The target is a DUF3024 family protein from Comamonadaceae, possibly a single domain of it.

Target sequence: MAFSEFEVRRIIKVVAGFVEKRRPPAYVRDQLDLMFSIEGQSVLLRQKRRLMDGEVIERPFAKATWVKTQQVWKLYWQRADLKWHSYEPAAAVSTIEAFCDVVDKDLYRCFWG

Starting binder sequence: GEEAEERERERREEHLRALPFLRKLAKKGRKSPEGRKKLLKNYRAFRYYFRNNPEYVARFDELYEAFQ

Predicted starting complex, target first:
Amino acid sequence: MAFSEFEVRRIIKVVAGFVEKRRPPAYVRDQLDLMFSIEGQSVLLRQKRRLMDGEVIERPFAKATWVKTQQVWKLYWQRADLKWHSYEPAAAVSTIEAFCDVVDKDLYRCFWG
Amino acid sequence: GEEAEERERERREEHLRALPFLRKLAKKGRKSPEGRKKLLKNYRAFRYYFRNNPEYVARFDELYEAFQ
């Protein structure tokens, strides 16, 4: 199921605002930055990093997937196995703003360390 | 929980690799302006990345201060 044009625009506004608030200072961004992408029914938060060998990688670390039948965003985090796992402390939220808030507060230090 | 412990272990392992890497850059920084620039860039990035772990930040600060 694709989001409507209006829905996509609203999601982008909310998530881009959150990402800009959480981005590292400009002088760090060559080495470490924060971004997002929308893939199907999912919003992914991604971290771009320059590794010690010089390789630049992008690692998604948080995901919210819209489940239309349940009218919720299901929340996931990527663990060391590089697989998506349900984010048990808040497995579902009703709004994209709540997803951003859960990640921002990071009550269990799963996203920011 | 198990989730928080996993993330903490990852952070610790990253720190253990980052510190000798930064020491290696400090040696290069004494030899050239290019090396010095690379040292500063990585030191600033590590300070930011580990900002929630003040003990790790302190190790990087000690190294950079000794370089200067």
């Amino acid at each position: 199921m694709a989001f409507s044009e209006f829905e996509v625009r609203r999601i982008i506004k909310v998530v881009a605002g959150f990402v800009e608030k959480r981005r590292p200072p400009a002088y760090v961004r060559d080495q470490l930055d924060l971004m997002f992408s929308i893939e199907g029914q999912s919003v992914l938060l991604r971290q771009k990093r320059r590794l010690m060998d010089g390789e630049v990688i992008e690692r998604p670390f948080a995901k919210a997937t819209w489940v239309k039948t349940q009218q919720v965003w299901k929340l996931y985090w990527q663990r060391a196995d590089l697989k998506w796992h349900s984010y048990e402390p808040a497995a579902a939220v009703s709004t994209i703003e709540a997803f951003c808030d859960v990640v921002d507060k990071d009550l269990y230090r799963c996203f920011w360390g | 929980g198990e989730e928080a412990e996993e993330r903490e272990r990852e952070r610790r392992e990253e720190h253990l690799r980052a510190l000798p890497f930064l020491r290696k850059l400090a040696k290069k920084g004494r030899k050239s302006p290019e090396g010095r620039k690379k040292l500063l860039k990585n030191y600033r990035a590590f300070r930011y990345y580990f900002r929630n772990n003040p003990e790790y930040v302190a190790r990087f600060d000690e190294l950079y201060e000794a370089f200067q």

Every structure and every effect on binding described here is a computed prediction, not a measurement.

The first mutant is A4G. Predicted affinity: an improvement over the starting design. Ala4, in the binder's first helix, only grazes target Tyr108, while Gly4 lightly touches Tyr108, Arg109 and Cys110. Binder Glu8 also gains a salt bridge to target Arg109, and binder Lys41 packs against target Asp30. Removing the methyl group may let the helix settle closer to the target. This mutant becomes the current lead.

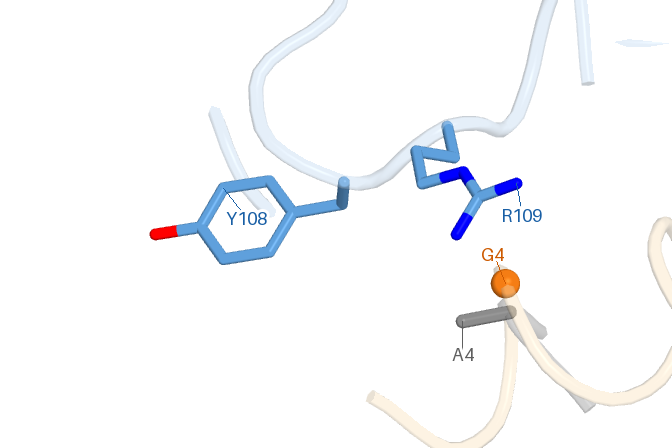
A4G beside target Tyr108 and Arg109, with the old side chain in gray, the new one in orange and target residues in blue. These views use one predicted model apiece and draw its polar contacts as dashes; the description keeps to bonds found in a majority of the models.

Next, F21L+Y49F is predicted to make the binder stick much less tightly. Leu21 rests on target Met52, as Phe21 does. Phe49 keeps the packing of Tyr49 against target Leu32 and Arg49 but, lacking the hydroxyl, loses the hydrogen bond to Arg49. The salt bridge from binder Glu8 also goes, while binder Glu10 gains one to target Arg59. The missing hydroxyl is a plausible cause, though the smaller side chain at 21 may contribute. Neither change is kept.

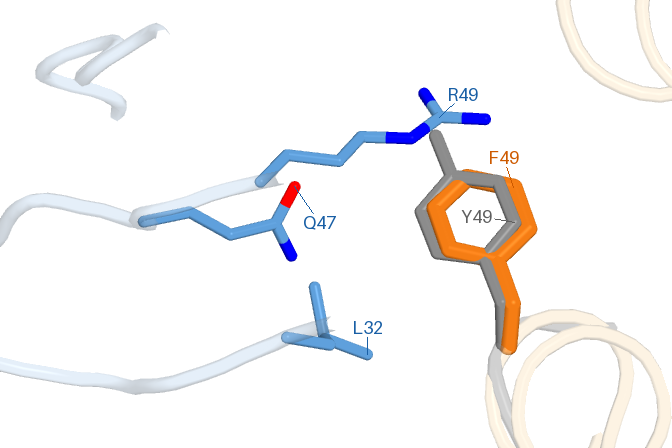
Y49F with target Leu32, Gln47 and Arg49.

For R7E+N52V, the computed binding call is a large loss. In the current lead, Arg7 lies against target Trp77 and hydrogen-bonds to the backbone of Gln78 and Cys110, while binder Asn52 bonds to the backbone of target Gly113. The mutant cannot be placed reliably on the target, so its contacts are unknown. Neither glutamate nor valine has a side chain that donates hydrogen bonds to backbone carbonyls, which may be the problem.

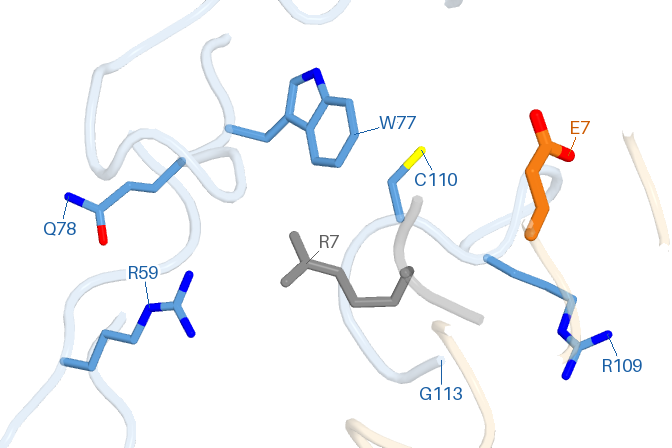
R7E laid onto the earlier design's pose, with target Arg59, Trp77, Gln78 and Cys110.

With G1S+E3F, predicted affinity rises above the current lead. Glu3 packs on target Trp77, whereas the Phe3 ring lies against Glu88, Pro89, Tyr108 and Cys110, a patch offering proline and aromatic surfaces that suit it. Ser1 brushes target Tyr108, where Gly1 has no stable contact. Binder Gly4 now forms a backbone-to-backbone hydrogen bond with Tyr108, and binder Glu10 pairs with target Arg59. The ring looks like the larger contribution, but the changes are not tested apart. Both join A4G in the current lead.

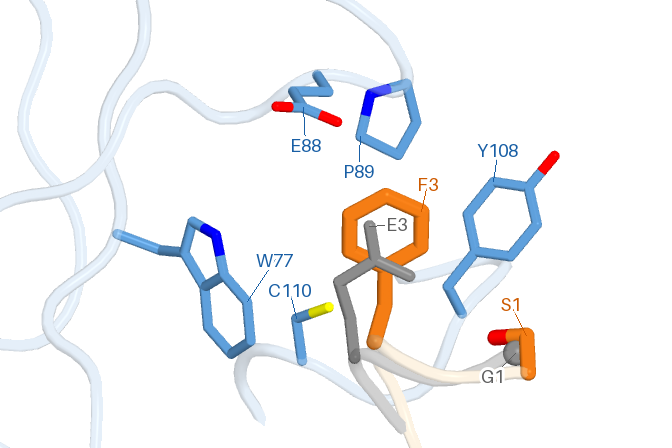
G1S+E3F with target Trp77, Glu88, Pro89, Tyr108 and Cys110.

Put simply, E8R+A45G makes the modelled binder hold the target more tightly. Position 8 has no lasting contact in either the current lead or the mutant. In the second helix, Ala45 packs on target Gln31, while Gly45 just skims Val28 and Gln31. Binder Arg11 gains packing on target Gly113, and binder Lys41 loses its packing on Asp30 and Gln31. These contacts do not clearly explain the gain, though glycine may relieve a tight fit. Both changes are carried forward.

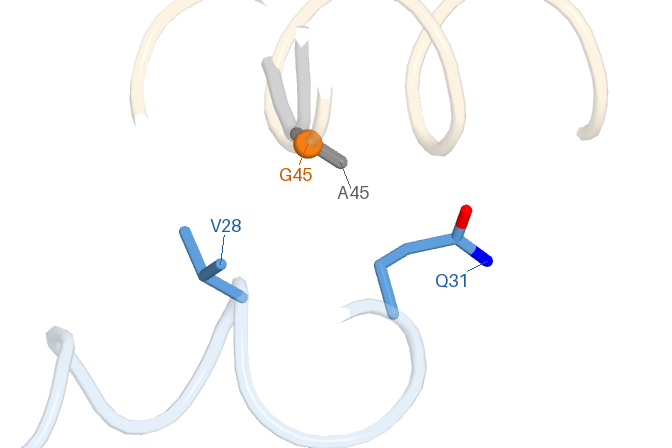
A45G with target Val28 and Gln31.

The predicted binding call for R12K+N42S is essentially no change. Neither Arg12 nor Lys12 engages the target consistently, and Ser42 is as marginal against target Gln31 as Asn42. Both positions appear peripheral, and the current lead stays.

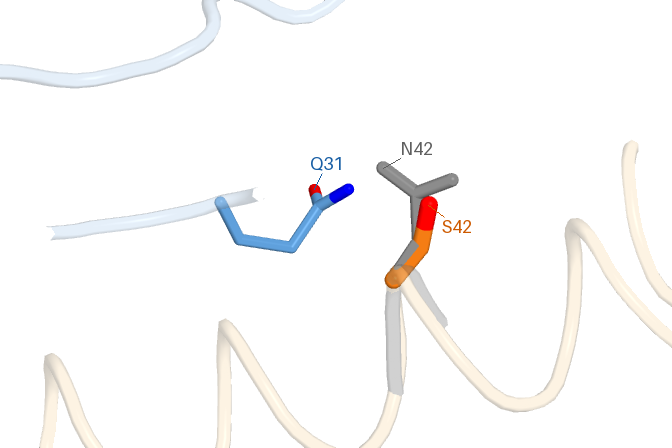
N42S with target Gln31.

For R7G+R44W, predicted affinity falls far below the current lead. Gly7 loses the arginine's backbone hydrogen bonds and only grazes target Trp77, Tyr108 and Arg109. Trp44 packs on target Tyr27, as Arg44 does. Binder Phe3 picks up target Trp77, Tyr87 and Cys110, but Ser1 and Gly4 lose their hold on Tyr108. Removing the long, charged side chain at 7 seems to unsettle the start of the helix, although a cost from tryptophan cannot be excluded.

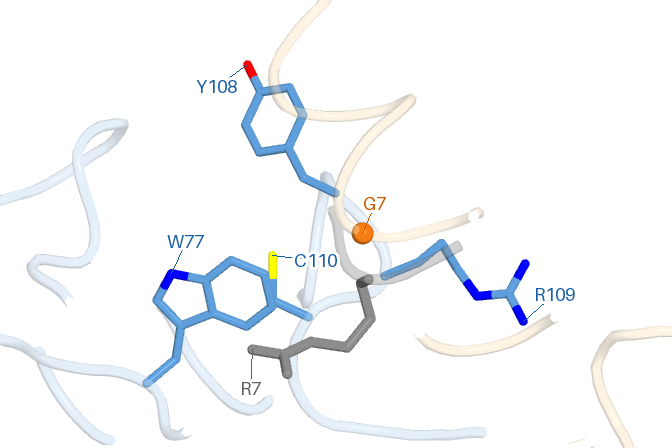
R7G, with the old binder laid onto the new pose, near target Trp77, Tyr108, Arg109 and Cys110.

K41L+N52T is expected to loosen the binder's grip. Leu41 cannot keep the salt bridge from Lys41 to target Asp30 and makes only slight contact with Gln31. In the loop after the second helix, Thr52 retains the hydrogen bond to the target Gly113 backbone but loses the backbone hydrogen bond that Asn52 makes with Arg109. Each change removes a polar link, so either could account for the decline.

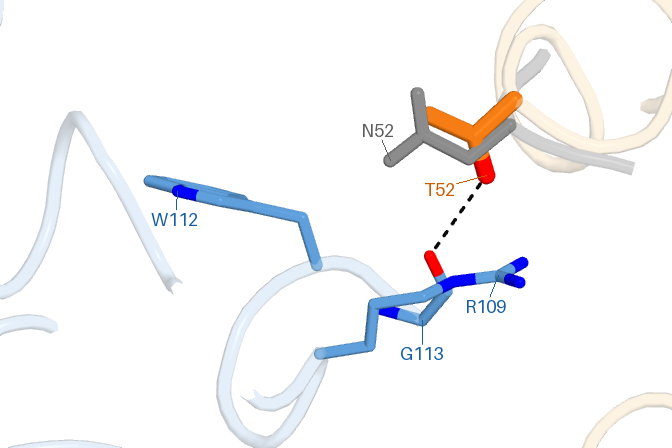
N52T with target Arg109, Trp112 and Gly113.

For R7K+N53Y, the call on modelled binding is about even. Lys7 gives up the arginine's contacts with target Trp77, Gln78 and Cys110 and packs on Gly113, but it also escapes the nearby positive charge of target Arg59. Tyr53 packs on Gly113, which Asn53 only brushes. Binder Arg11 loses its Gly113 contact, and binder Tyr48 its hydrogen bond to the target Arg22 backbone. A long, positive side chain may be enough at 7, or Tyr53 may offset a loss. The current lead stands.

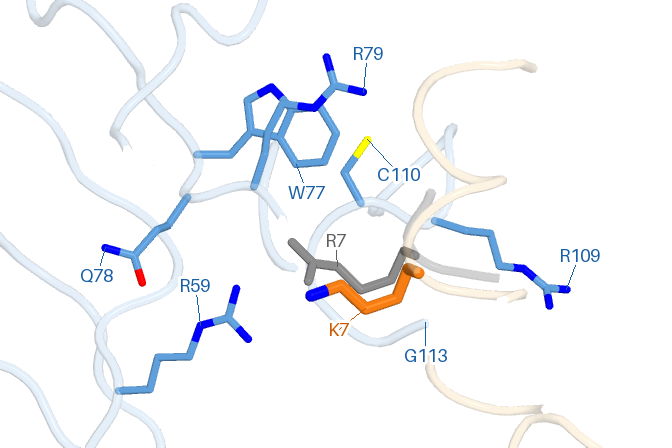
R7K with target Arg59, Trp77, Gln78, Cys110 and Gly113.

F21Y+G45R brings a steep decline in predicted affinity. Tyr21 keeps the contact with target Met52. Arg45 packs on and hydrogen-bonds to target Gln31 and reaches the backbone of Arg50, and binder Lys41 gains a backbone hydrogen bond with Gln31. However, binder Tyr48 loses its bond to target Arg22, and binder Tyr49 its packing on target Arg49. A large side chain at 45 may add contacts of its own at the expense of these tyrosines, though the new hydroxyl at 21 could also matter.

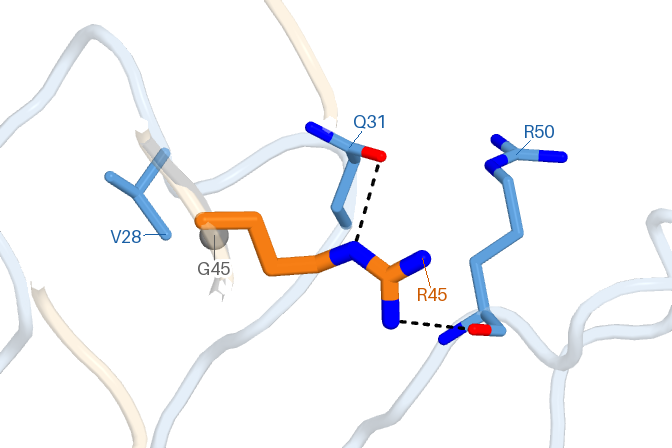
G45R with target Val28, Gln31 and Arg50.

In plain terms, R44L+G45I leaves the binder sticking far less tightly in the prediction. Leu44 still lies on target Tyr27. Ile45 packs on target Val28 and Gln31, and binder Tyr48 loses Val28. In the first helix, Arg7 gains contact with target Gly113, and Arg8 with Tyr108 and Arg109, without making up the difference. As with arginine, bulk at 45 appears to compete with the neighbouring aromatic packing, though it again comes with a second change.

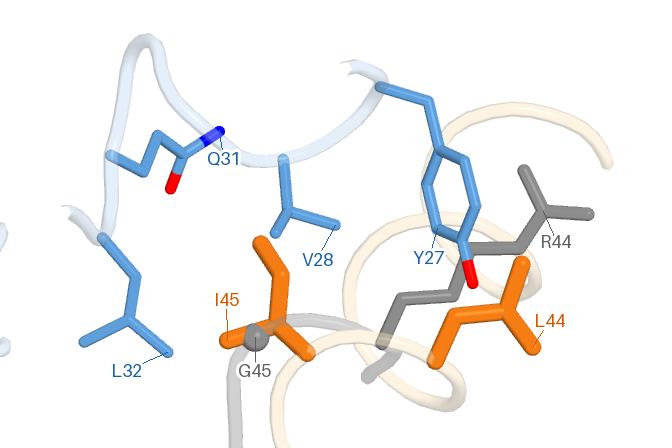
R44L+G45I with target Tyr27, Val28, Gln31 and Leu32.

The computed binding call for N52A is a loss. Ala52 sits loosely by target Arg109 and Gly113, and both hydrogen bonds of Asn52 disappear. Binder Tyr48 also loses its bond to target Arg22, while binder Lys41 gains contacts with Gln31. This single change shows that Asn52 matters in its own right, probably because its amide holds the loop against the end of the target chain.

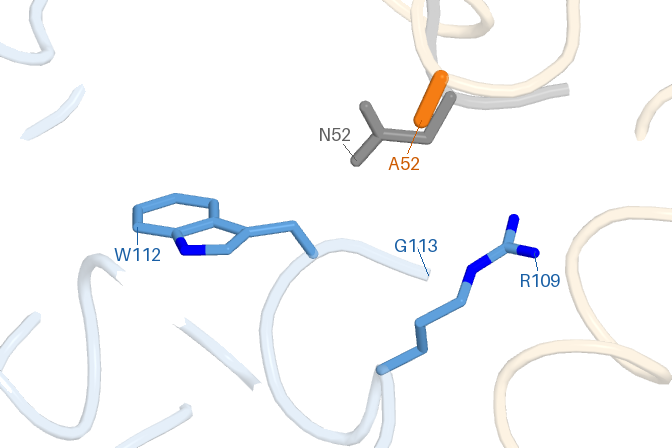
N52A with target Arg109, Trp112 and Gly113.

Predicted affinity for R44Q: no real departure from the current lead. Gln44 packs on target Tyr27 just as Arg44 does. The contact seems to need a side chain lying against the ring rather than a positive charge. The change is not adopted.

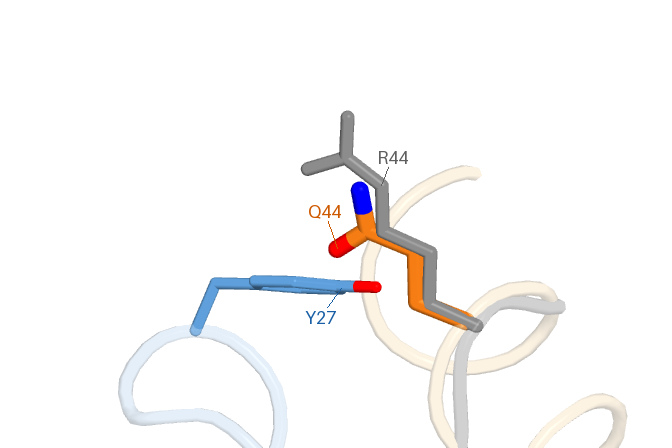
R44Q with target Tyr27.

E10M+Y48F should, by the prediction, leave the binder sticking about as before. Position 10 trades a faint contact with target Arg59 for one with Ala80. Phe48 loses the hydrogen bond to the target Arg22 backbone but keeps its packing on Pro24, Pro25, Val28 and Leu32. Binder Arg7 no longer sits close to Arg59, and binder Lys41 packs on target Gln31. The ring at 48 appears more important than its hydroxyl, as suits this nonpolar patch. The current lead is retained.

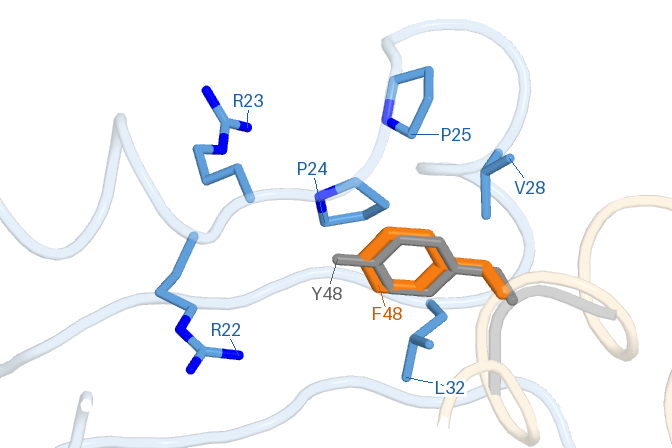
Y48F with target Arg22, Pro24, Pro25, Val28 and Leu32.

The binding call for R7Y+R51H is a large predicted loss. Tyr7 packs on target Arg109, Cys110 and Gly113, leaving Trp77 and losing the arginine's backbone hydrogen bonds. His51 removes a like-charge encounter with target Arg22 but finds no stable contact, while binder Asn52 gains a bond to the target Trp112 backbone. Since lysine also loses the bonds at 7 with little overall effect, the missing charge or flexibility may matter more, and His51 may share the cost.

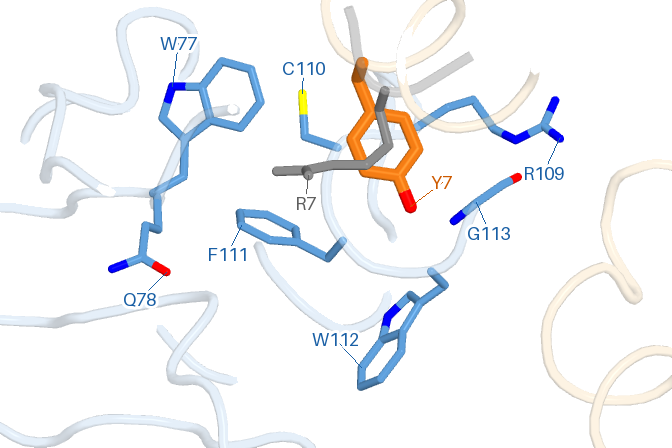
R7Y with target Trp77, Gln78, Arg109, Cys110 and Gly113.

With E6Q+N52D, computed affinity drops well below the current lead. Gln6 keeps the packing on target Arg79 and Ala80 and the hydrogen bond to the Ala80 backbone, but loses the salt bridge to Arg79. Asp52 makes no steady contact, and binder Tyr48 loses its bond to target Arg22, while binder Lys41 gains packing on Gln31. Aspartate lacks the amide donor and may be repelled by the target's terminal carboxylate at Gly113. Either change, or both, could drive the loss.

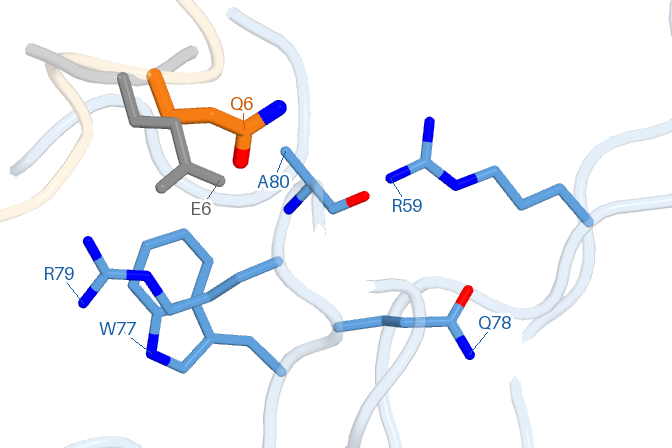
E6Q with target Arg59, Trp77, Gln78, Arg79 and Ala80.

The best design overall carries G1S+E3F+A4G+E8R+A45G. It is predicted to bind far better than the starting design, with a confidently modelled interface.

Final binder sequence: SEFGEERRRERREEHLRALPFLRKLAKKGRKSPEGRKKLLKNYRGFRYYFRNNPEYVARFDELYEAFQ

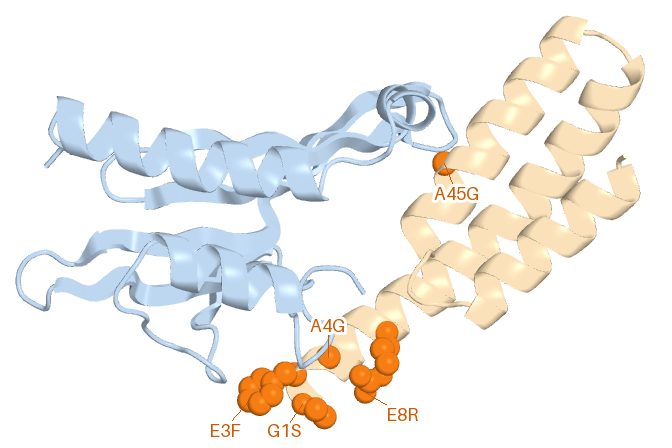
The final complex, with the target in pale blue, the binder in pale orange and side chains that differ from the start as orange spheres.

Along the binder's first helix, the predictions favor an aromatic ring at 3 against target Glu88, Pro89 and Tyr108, with Ser1 and Gly4 close to Tyr108. They favor keeping Glu6 paired with target Arg79 and a long, positive side chain at 7, where every mutant carrying glutamate, glycine or tyrosine fares far worse. Glu14 pairs with target Arg49, though it is never varied, and Phe21 and Phe46 cover target Met52.

Along the second helix and its loop, they favor Lys41 opposite target Asp30, glycine at 45, an aromatic ring at 48 on the proline-rich patch, Tyr49 with its hydroxyl toward target Arg49, and Asn52 against Arg109 and Gly113. Positions 10, 12, 42 and 53 tolerate the changes tried, and 44 accepts glutamine. The things to avoid are bulk at 45, loss of the positive charge at 7, replacement of Asn52 and removal of the polar links at 6, 41 and 49. Most of these preferences rest on paired changes, with only Gly4, Asn52 and the tolerance for Gln44 tested alone.